Q: What is the target, and how does the starting design sit on it?

Target, a plant non-specific lipid-transfer protein: MAVTKLALVGSMMACMMITCSYGESTLTCEQVTVWLLPCIPYGIFGGNVSSLCCQGVYSLNAAYKNGDDRRGACQCIKDRAALIPGIDYNYVNEVPEKCGTKCPFKVYPSTNCSAVN

Starting binder, a nanobody: QVQLVESGGGLVQAGGSLRLSCAASGRTSGIINMGWFRQAQGKEREFVATINARDGSTYYTNSVKGRFTISRDDATNTVYLQMNSLKPEDTAIYYCAARVKDPDSTYEHYVSKRYWGQGTQVTVSS

Backbone model:
């Protein structure tokens, strides 16, 4: 009885700690920004996507652990793009394919990033 | 159609200054952004600076922040790049670029075109 209760309490604590951290994004907006900074000129002017931009895309894609990371990155990209005068969201959304990666989500001013899988 | 003509390139010693100009002509009323790119021998063309034609906001690549200043003269449709504290790694062909809104664009189907100048050589000797 006592060992079972202690094991149950420890199991509840571990479950609560796992549940609380489960689904939280560990990917920071600062990191997303640093990786995607070289992509900004393409987002404004189009043309060729630089190798530094594509390396940033690869790093970002490798960092996704779960859907919360993708939702966090979506929101970060949306918020930061809104601060860049002259940004063209069609150019922004072309970057993953031009880098040879699968595009996990599209970002527009109207995008609901909470709904991104 | 927009034509861009760069000028002001040349040879300068490290630590020196140079001012590039880019005159835009043609259908300039649709210009959204103007900017500068550069291409060193054997490297990809890289972004340097941009200025928004509407509000004058600027954006710079990290390696030139604090040393280069982009500005625009609305009366002459000319964009300038003031380059101070020049380094040998700034040696490149500098290209003016403009992004121009297509007059048939709509709020749902935005269309723009990119235009380039012919480039001007900047050489920074050590």
């Amino acid at each position: 009885m006592a060992v079972t209760k202690l094991a149950l309490v420890g199991s509840m604590m571990a479950c609560m700690m796992i549940t609380c951290s489960y689904g939280e994004s560990t990917l920071t907006c600062e990191q997303v920004t640093v990786w995607l900074l070289p992509c900004i000129p393409y987002g404004i002017f189009g043309g060729n996507v630089s190798s530094l931009c594509c390396q940033g895309v690869y790093s970002l894609n490798a960092a996704y652990k779960n859907g919360d990371d993708r939702r966090g990155a979506c929101q970060c990209i949306k918020d930061r793009a809104a601060l860049i005068p002259g940004i063209d969201y069609n150019y922004v959304n072309e970057v993953p394919e031009k880098c040879g990666t699968k595009c996990p989500f599209k970002v527009y001013p109207s995008t609901n990033c909470s709904a991104v899988n | 159609q927009v034509q861009l003509v760069e000028s002001g390139g040349g040879l300068v010693q490290a630590g020196g200054s140079l001012r590039l100009s880019c005159a835009a002509s043609g259908r300039t009323s649709g210009i959204i952004n103007m900017g500068w790119f550069r291409q060193a021998q054997g490297k990809e063309r890289e972004f340097v600076a941009t200025i928004n034609a509407r509000d004058g906001s600027t954006y710079y690549t990290n390696s030139v922040k604090g040393r280069f200043t982009i500005s625009r003269d609305d009366a002459t449709n000319t964009v300038y790049l003031q380059m101070n504290s020049l380094k040998p790694e700034d040696t490149a062909i500098y290209y003016c670029a403009a992004r121009v809104k297509d007059p048939d664009s709509t709020y749902e189907h935005y269309v723009s075109k990119r235009y380039w100048g012919q480039g001007t050589q900047v050489t920074v000797s050590s």

A: All structures and binding changes here are a model's predictions rather than observations. Numbering runs sequentially along each chain, without an antibody scheme.

The nanobody surrounds Phe45, on a target helix, with its framework residues Phe37 and Phe47 and with Asn33, Thr50, Ala97, Arg99 and Arg114 from its binding loops, the CDRs. CDR2 lies against the target's Ile40 and Pro85, while CDR3 reaches the target's Asp88. Each round is compared with the reference, the best design so far.

Q: What happens with N33L/D55R/R114P?

A: Predicted affinity falls sharply. In the reference, the binder's Asn33 rests on the target's Ile44 and Phe45, Asp55 grazes the target's Pro85, and Arg114 hydrogen-bonds to the target's Gly46 backbone. Proline cannot supply that bond, but the variant has no reliable placement, and no single swap can be blamed.

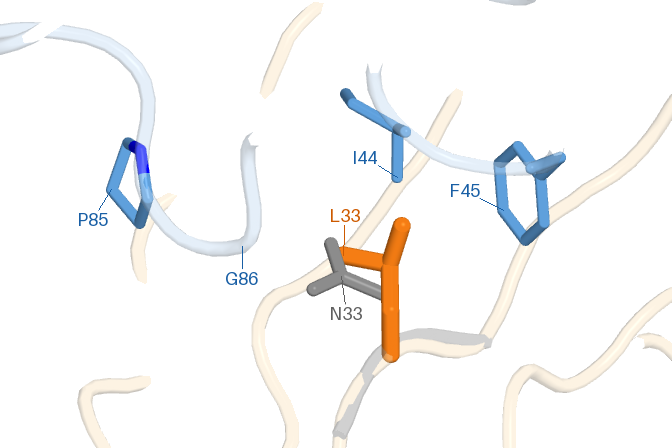
N33L, overlaid on the earlier pose near Ile44, Phe45, Pro85 and Gly86, with the old side chain gray, the new one orange and target residues blue. Only one of the repeated predictions is pictured each time, with dashes for its possible hydrogen bonds; the text follows the consensus of the predictions, so the two can differ.

Q: What about I32N, in CDR1?

A: It is predicted to bind far more weakly. The binder's Ile32 only brushes the target's Gly86, so its contacts do not explain why the pose becomes uncertain. Perhaps the hydrophobic side chain supports the loop's shape in a way polar asparagine cannot.

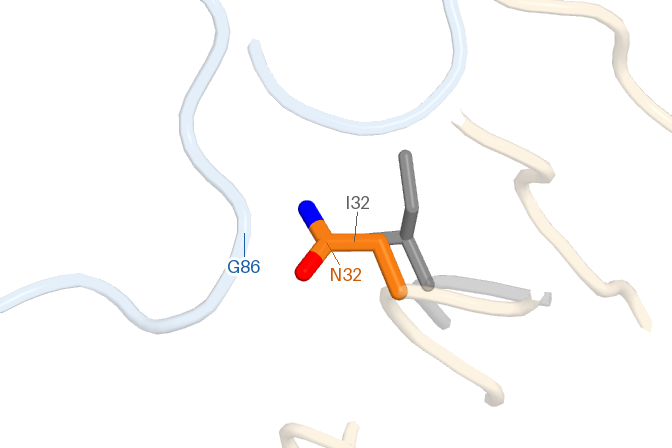
I32N beside the target's Gly86.

Q: How does A97I fare?

A: It comes out ahead in the prediction and becomes the reference. Both alanine and isoleucine at this CDR3 position lie against the target's Phe45. The larger hydrocarbon side chain probably fills the space beside the aromatic ring more completely.

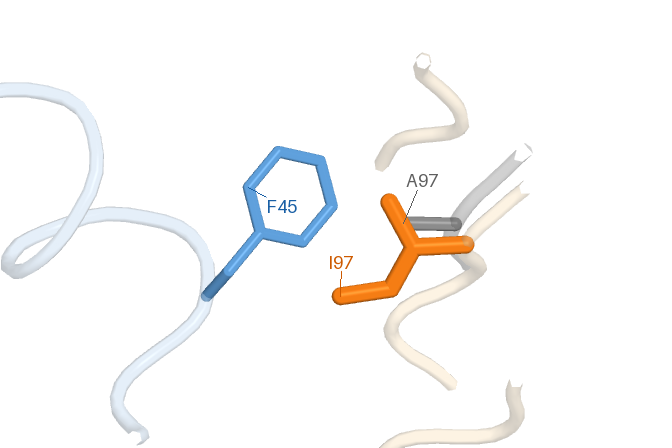
A97I next to the target's Phe45.

Q: And R99H, also in CDR3?

A: The variant is much less likely to bind, by the model. The binder's Arg99 hydrogen-bonds to the backbone of the target's Ile44 and Gly86, forms a salt bridge with its Asp88, and leans on its Ile44, Phe45 and Tyr91. With histidine, no dependable pose emerges. Shorter and mostly uncharged, it probably cannot span those partners.

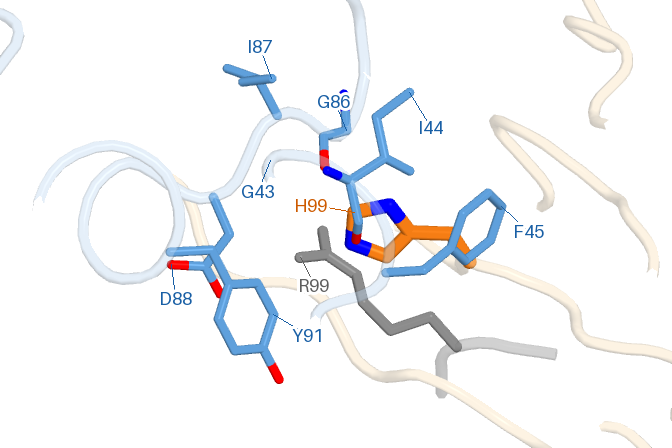
R99H among the target's Ile44, Phe45, Gly86, Asp88 and Tyr91.

Q: What does N52K/A98S/T106D do?

A: Predicted affinity rises, and all three swaps join the reference. The binder's Lys52 lies against the target's Pro85, as asparagine did. Ser98, like alanine, just skims the target's Phe45, and position 106 makes no lasting contact either way. Elsewhere, the binder's Phe37 gains contact with the target's Pro41, and its Tyr59 with the target's Pro85. The fit may be snugger, though the credit cannot be divided.

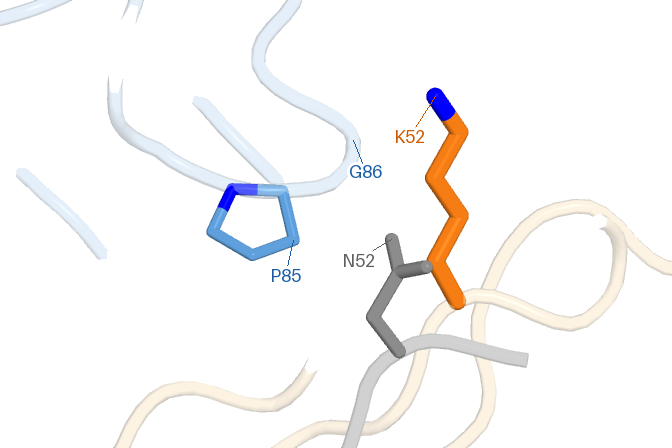
N52K near the target's Pro85 and Gly86.

Q: How about G35N/R99K?

A: This pair falls far behind in the prediction, with no trustworthy pose. Lysine keeps the positive charge at binder position 99 but lacks arginine's broad, hydrogen-bonding tip, which links the target's backbone and Asp88. The binder's Gly35 sits just off the target's Phe45, where asparagine may be crowded. Either swap could be responsible.

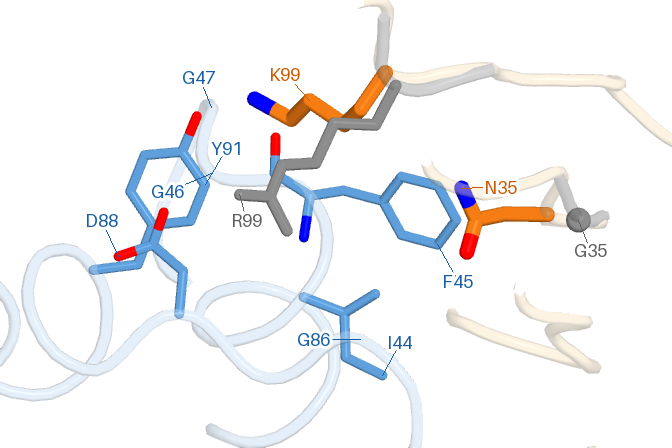
R99K and G35N, overlaid on the earlier pose near the target's Ile44, Phe45, Gly86 and Asp88.

Q: What comes of M34V/Y110P?

A: The design is predicted to bind more tightly, so both swaps are carried forward. Binder position 34 has only glancing contact with the target's Phe45, before and after. The binder's Tyr110 by now merely grazes the target's Asp88, and proline has no steady partner. These contacts do not explain the gain, which might come from the shape of the loops.

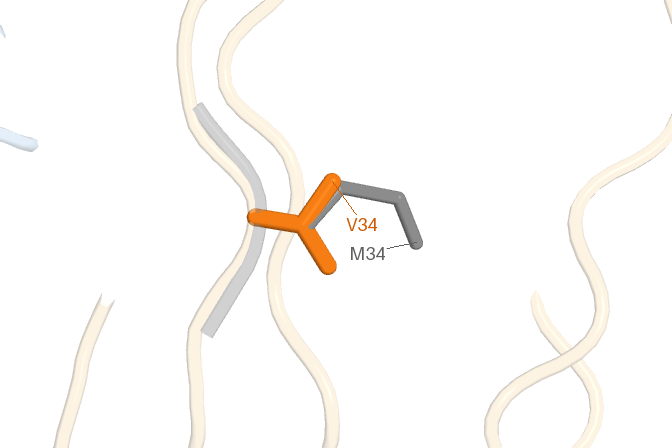
M34V, with no target residue close enough to be drawn.

Q: What is the result of G35P/T58S/S98T?

A: Predicted affinity drops steeply, and the model cannot place the binder with confidence. The original residues contact the target only lightly, Gly35 and Ser98 at its Phe45 and Thr58 at its Pro85. Proline in place of glycine restricts the backbone and could distort the nanobody, but that swap is not isolated.

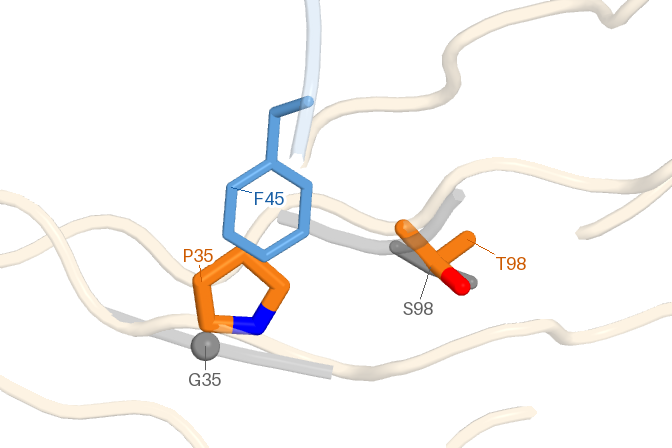
G35P and S98T, overlaid on the earlier pose by the target's Phe45.

Q: And P110T?

A: Predicted binding is about the same, and the reference keeps proline. Neither residue holds a steady contact with the target. This suggests that proline's rigidity is not essential at this point in CDR3.

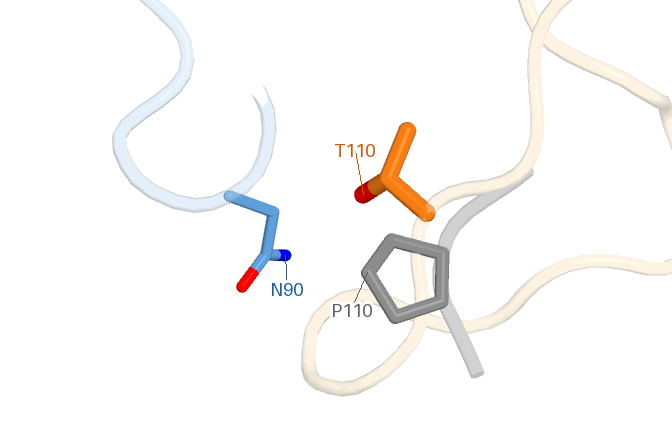
P110T near the target's Asn90.

Q: How does K52I/Y59L/R99Y turn out?

A: It is far less likely to bind, by the model, and its placement is uncertain. In the reference, the binder's Lys52 meets the target's Pro85, and its Tyr59 covers the target's Ile40, Ile84 and Pro85. Leucine offers less surface for that hydrophobic patch, and tyrosine at 99 cannot make arginine's salt bridge to the target's Asp88. The losses may compound.

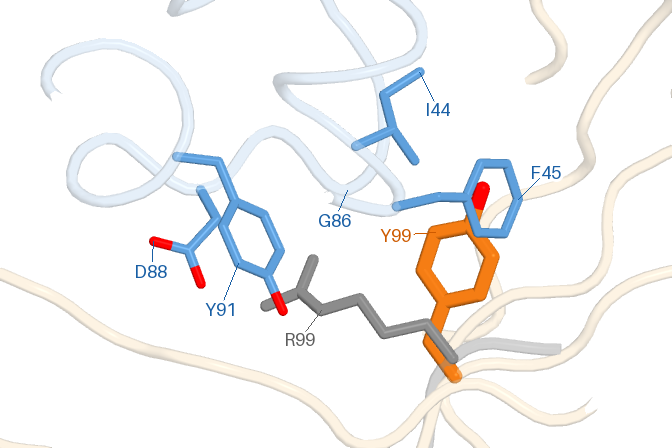
R99Y, overlaid on the earlier pose among the target's Ile44, Phe45, Gly86, Asp88 and Tyr91.

Q: What about T50M/Y59S/S112I?

A: The variant is predicted to bind much more weakly, with no settled pose. The binder's Thr50 sits against the target's Phe45, where methionine might be too long. Serine at 59 would probably leave the target's Ile40, Ile84 and Pro85 less covered. Isoleucine also lacks the hydroxyl with which the binder's Ser112 hydrogen-bonds to the target's Tyr91. Their separate effects are unknown.

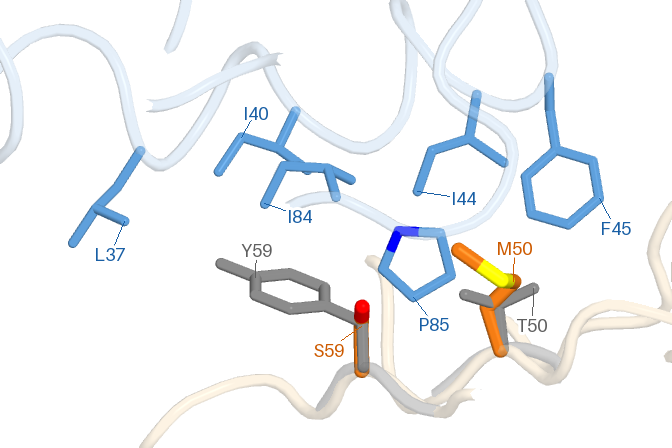
Y59S and T50M, overlaid on the earlier pose near the target's Ile40, Phe45, Ile84 and Pro85.

Q: What happens with R99Y/R114Q?

A: It comes out far behind in the prediction, without a reliable pose. The binder's Arg99 ties together the target's Ile44, Gly86 and Asp88. Its Arg114 now hydrogen-bonds to the backbone of the target's Phe45 and lies along Phe45, Gly46 and Gly47. Glutamine can donate hydrogen bonds but has less reach. Since R99H alone is so costly, replacing Arg99 might suffice to explain this result.

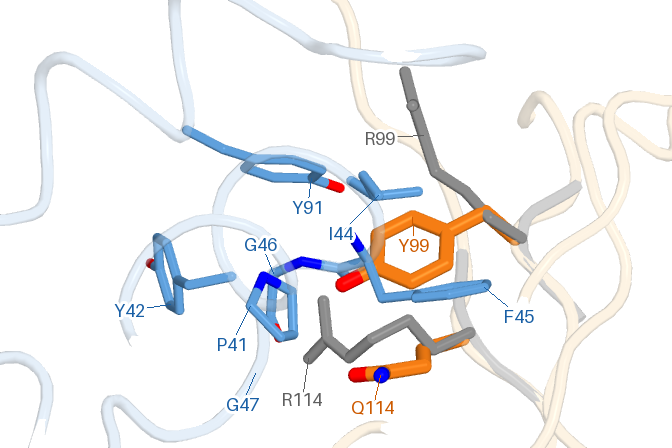
R99Y and R114Q, overlaid on the earlier pose near the target's Ile44, Phe45, Gly46, Gly47 and Tyr91.

Q: How does S57D/P110R/S112N compare?

A: It comes out roughly level in the prediction, so the reference stands. The binder's Asp57 rests on the target's Pro85, as serine does. Arg110 adds a salt bridge to the target's Asp88, where proline has no partner, and Asn112 hydrogen-bonds to that aspartate instead of the target's Tyr91. The new polar contacts may only repay the lost bond and the cost of shedding water.

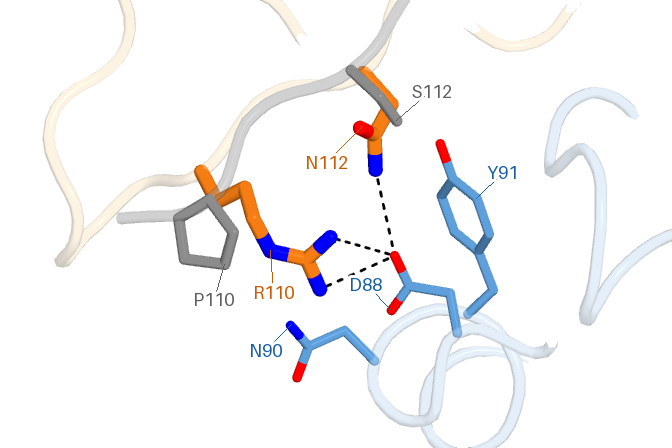
S112N and P110R near the target's Asp88, Asn90 and Tyr91.

Q: And S57R/R114Y?

A: Predicted affinity falls a long way. The binder's Arg57 keeps the contact with the target's Pro85 and adds a hydrogen bond to the backbone of its Leu83. The binder's Tyr114 still meets the target's Phe45, but loses arginine's backbone bond and its contacts with Gly46 and Gly47. The binder's Arg99 and Ser112 also let go of the target's Tyr91. These CDR3 losses point toward R114Y, although the pair is not separated.

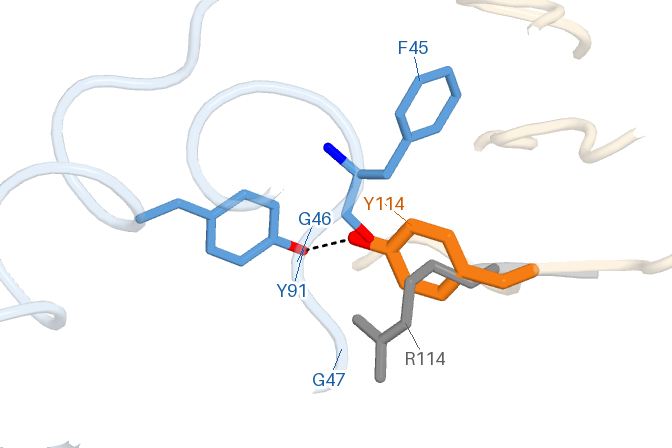
R114Y beside the target's Phe45, Gly46, Gly47 and Tyr91.

Q: What does S57P do?

A: It is predicted to bind more weakly, and the reference keeps serine. Either residue lies against the target's Pro85, so the contacts offer no explanation. Proline may constrain the CDR2 backbone unfavorably.

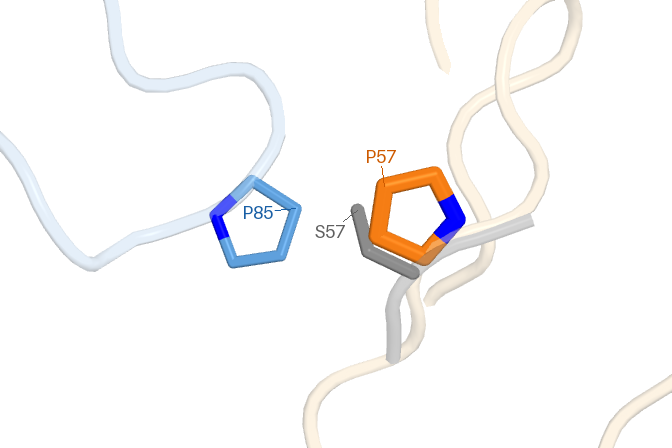
S57P against the target's Pro85.

Q: Which design is best overall?

A: The one carrying M34V/N52K/A97I/A98S/T106D/Y110P. It is predicted to bind far more tightly than the start, and the model is confident of its interface.

Final sequence: QVQLVESGGGLVQAGGSLRLSCAASGRTSGIINVGWFRQAQGKEREFVATIKARDGSTYYTNSVKGRFTISRDDATNTVYLQMNSLKPEDTAIYYCISRVKDPDSDYEHPVSKRYWGQGTQVTVSS

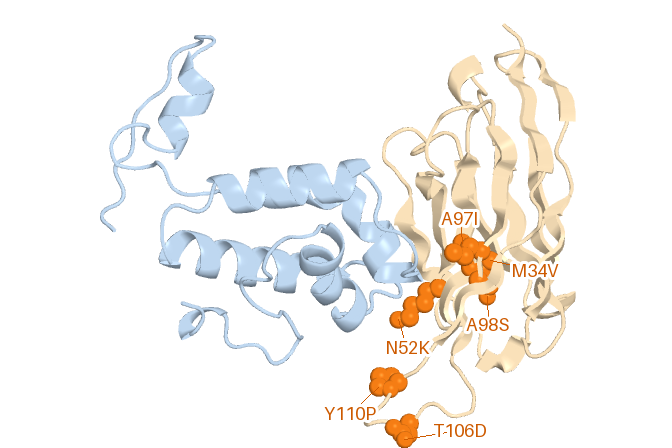
The whole final complex, with the target pale blue, the binder pale orange and side chains that differ from the start as orange spheres.

Q: What does this target want from a binder?

A: The predictions favor a close, largely hydrophobic fit around the target's Phe45, supplied by the binder's Ile97, Phe37, Thr50 and Asn33. Isoleucine over alanine at 97 is the one gain traced to a single swap. They also favor arginine at binder position 99, whose length and charge connect the target's Ile44 and Gly86 backbone with Asp88. Every variant replacing it falls far behind.

With evidence only from combined swaps, the predictions favor keeping the binder's Arg114 along the target's Phe45 to Gly47, the aromatic Tyr59 over the target's Ile40, Ile84 and Pro85, and the tiny Gly35. The binder's Lys52 and Ser57 also meet the target's Pro85, while its Glu44 and Ser112 hydrogen-bond to the target's Ser51 and Tyr91, respectively.

Binder position 110 appears tolerant, and extra polar contacts with the target's Asp88 bring no clear predicted gain in the combination tried. The swaps to avoid, by the model, include histidine at 99, proline at 57 and asparagine at 32, even though Ile32 hardly meets the target.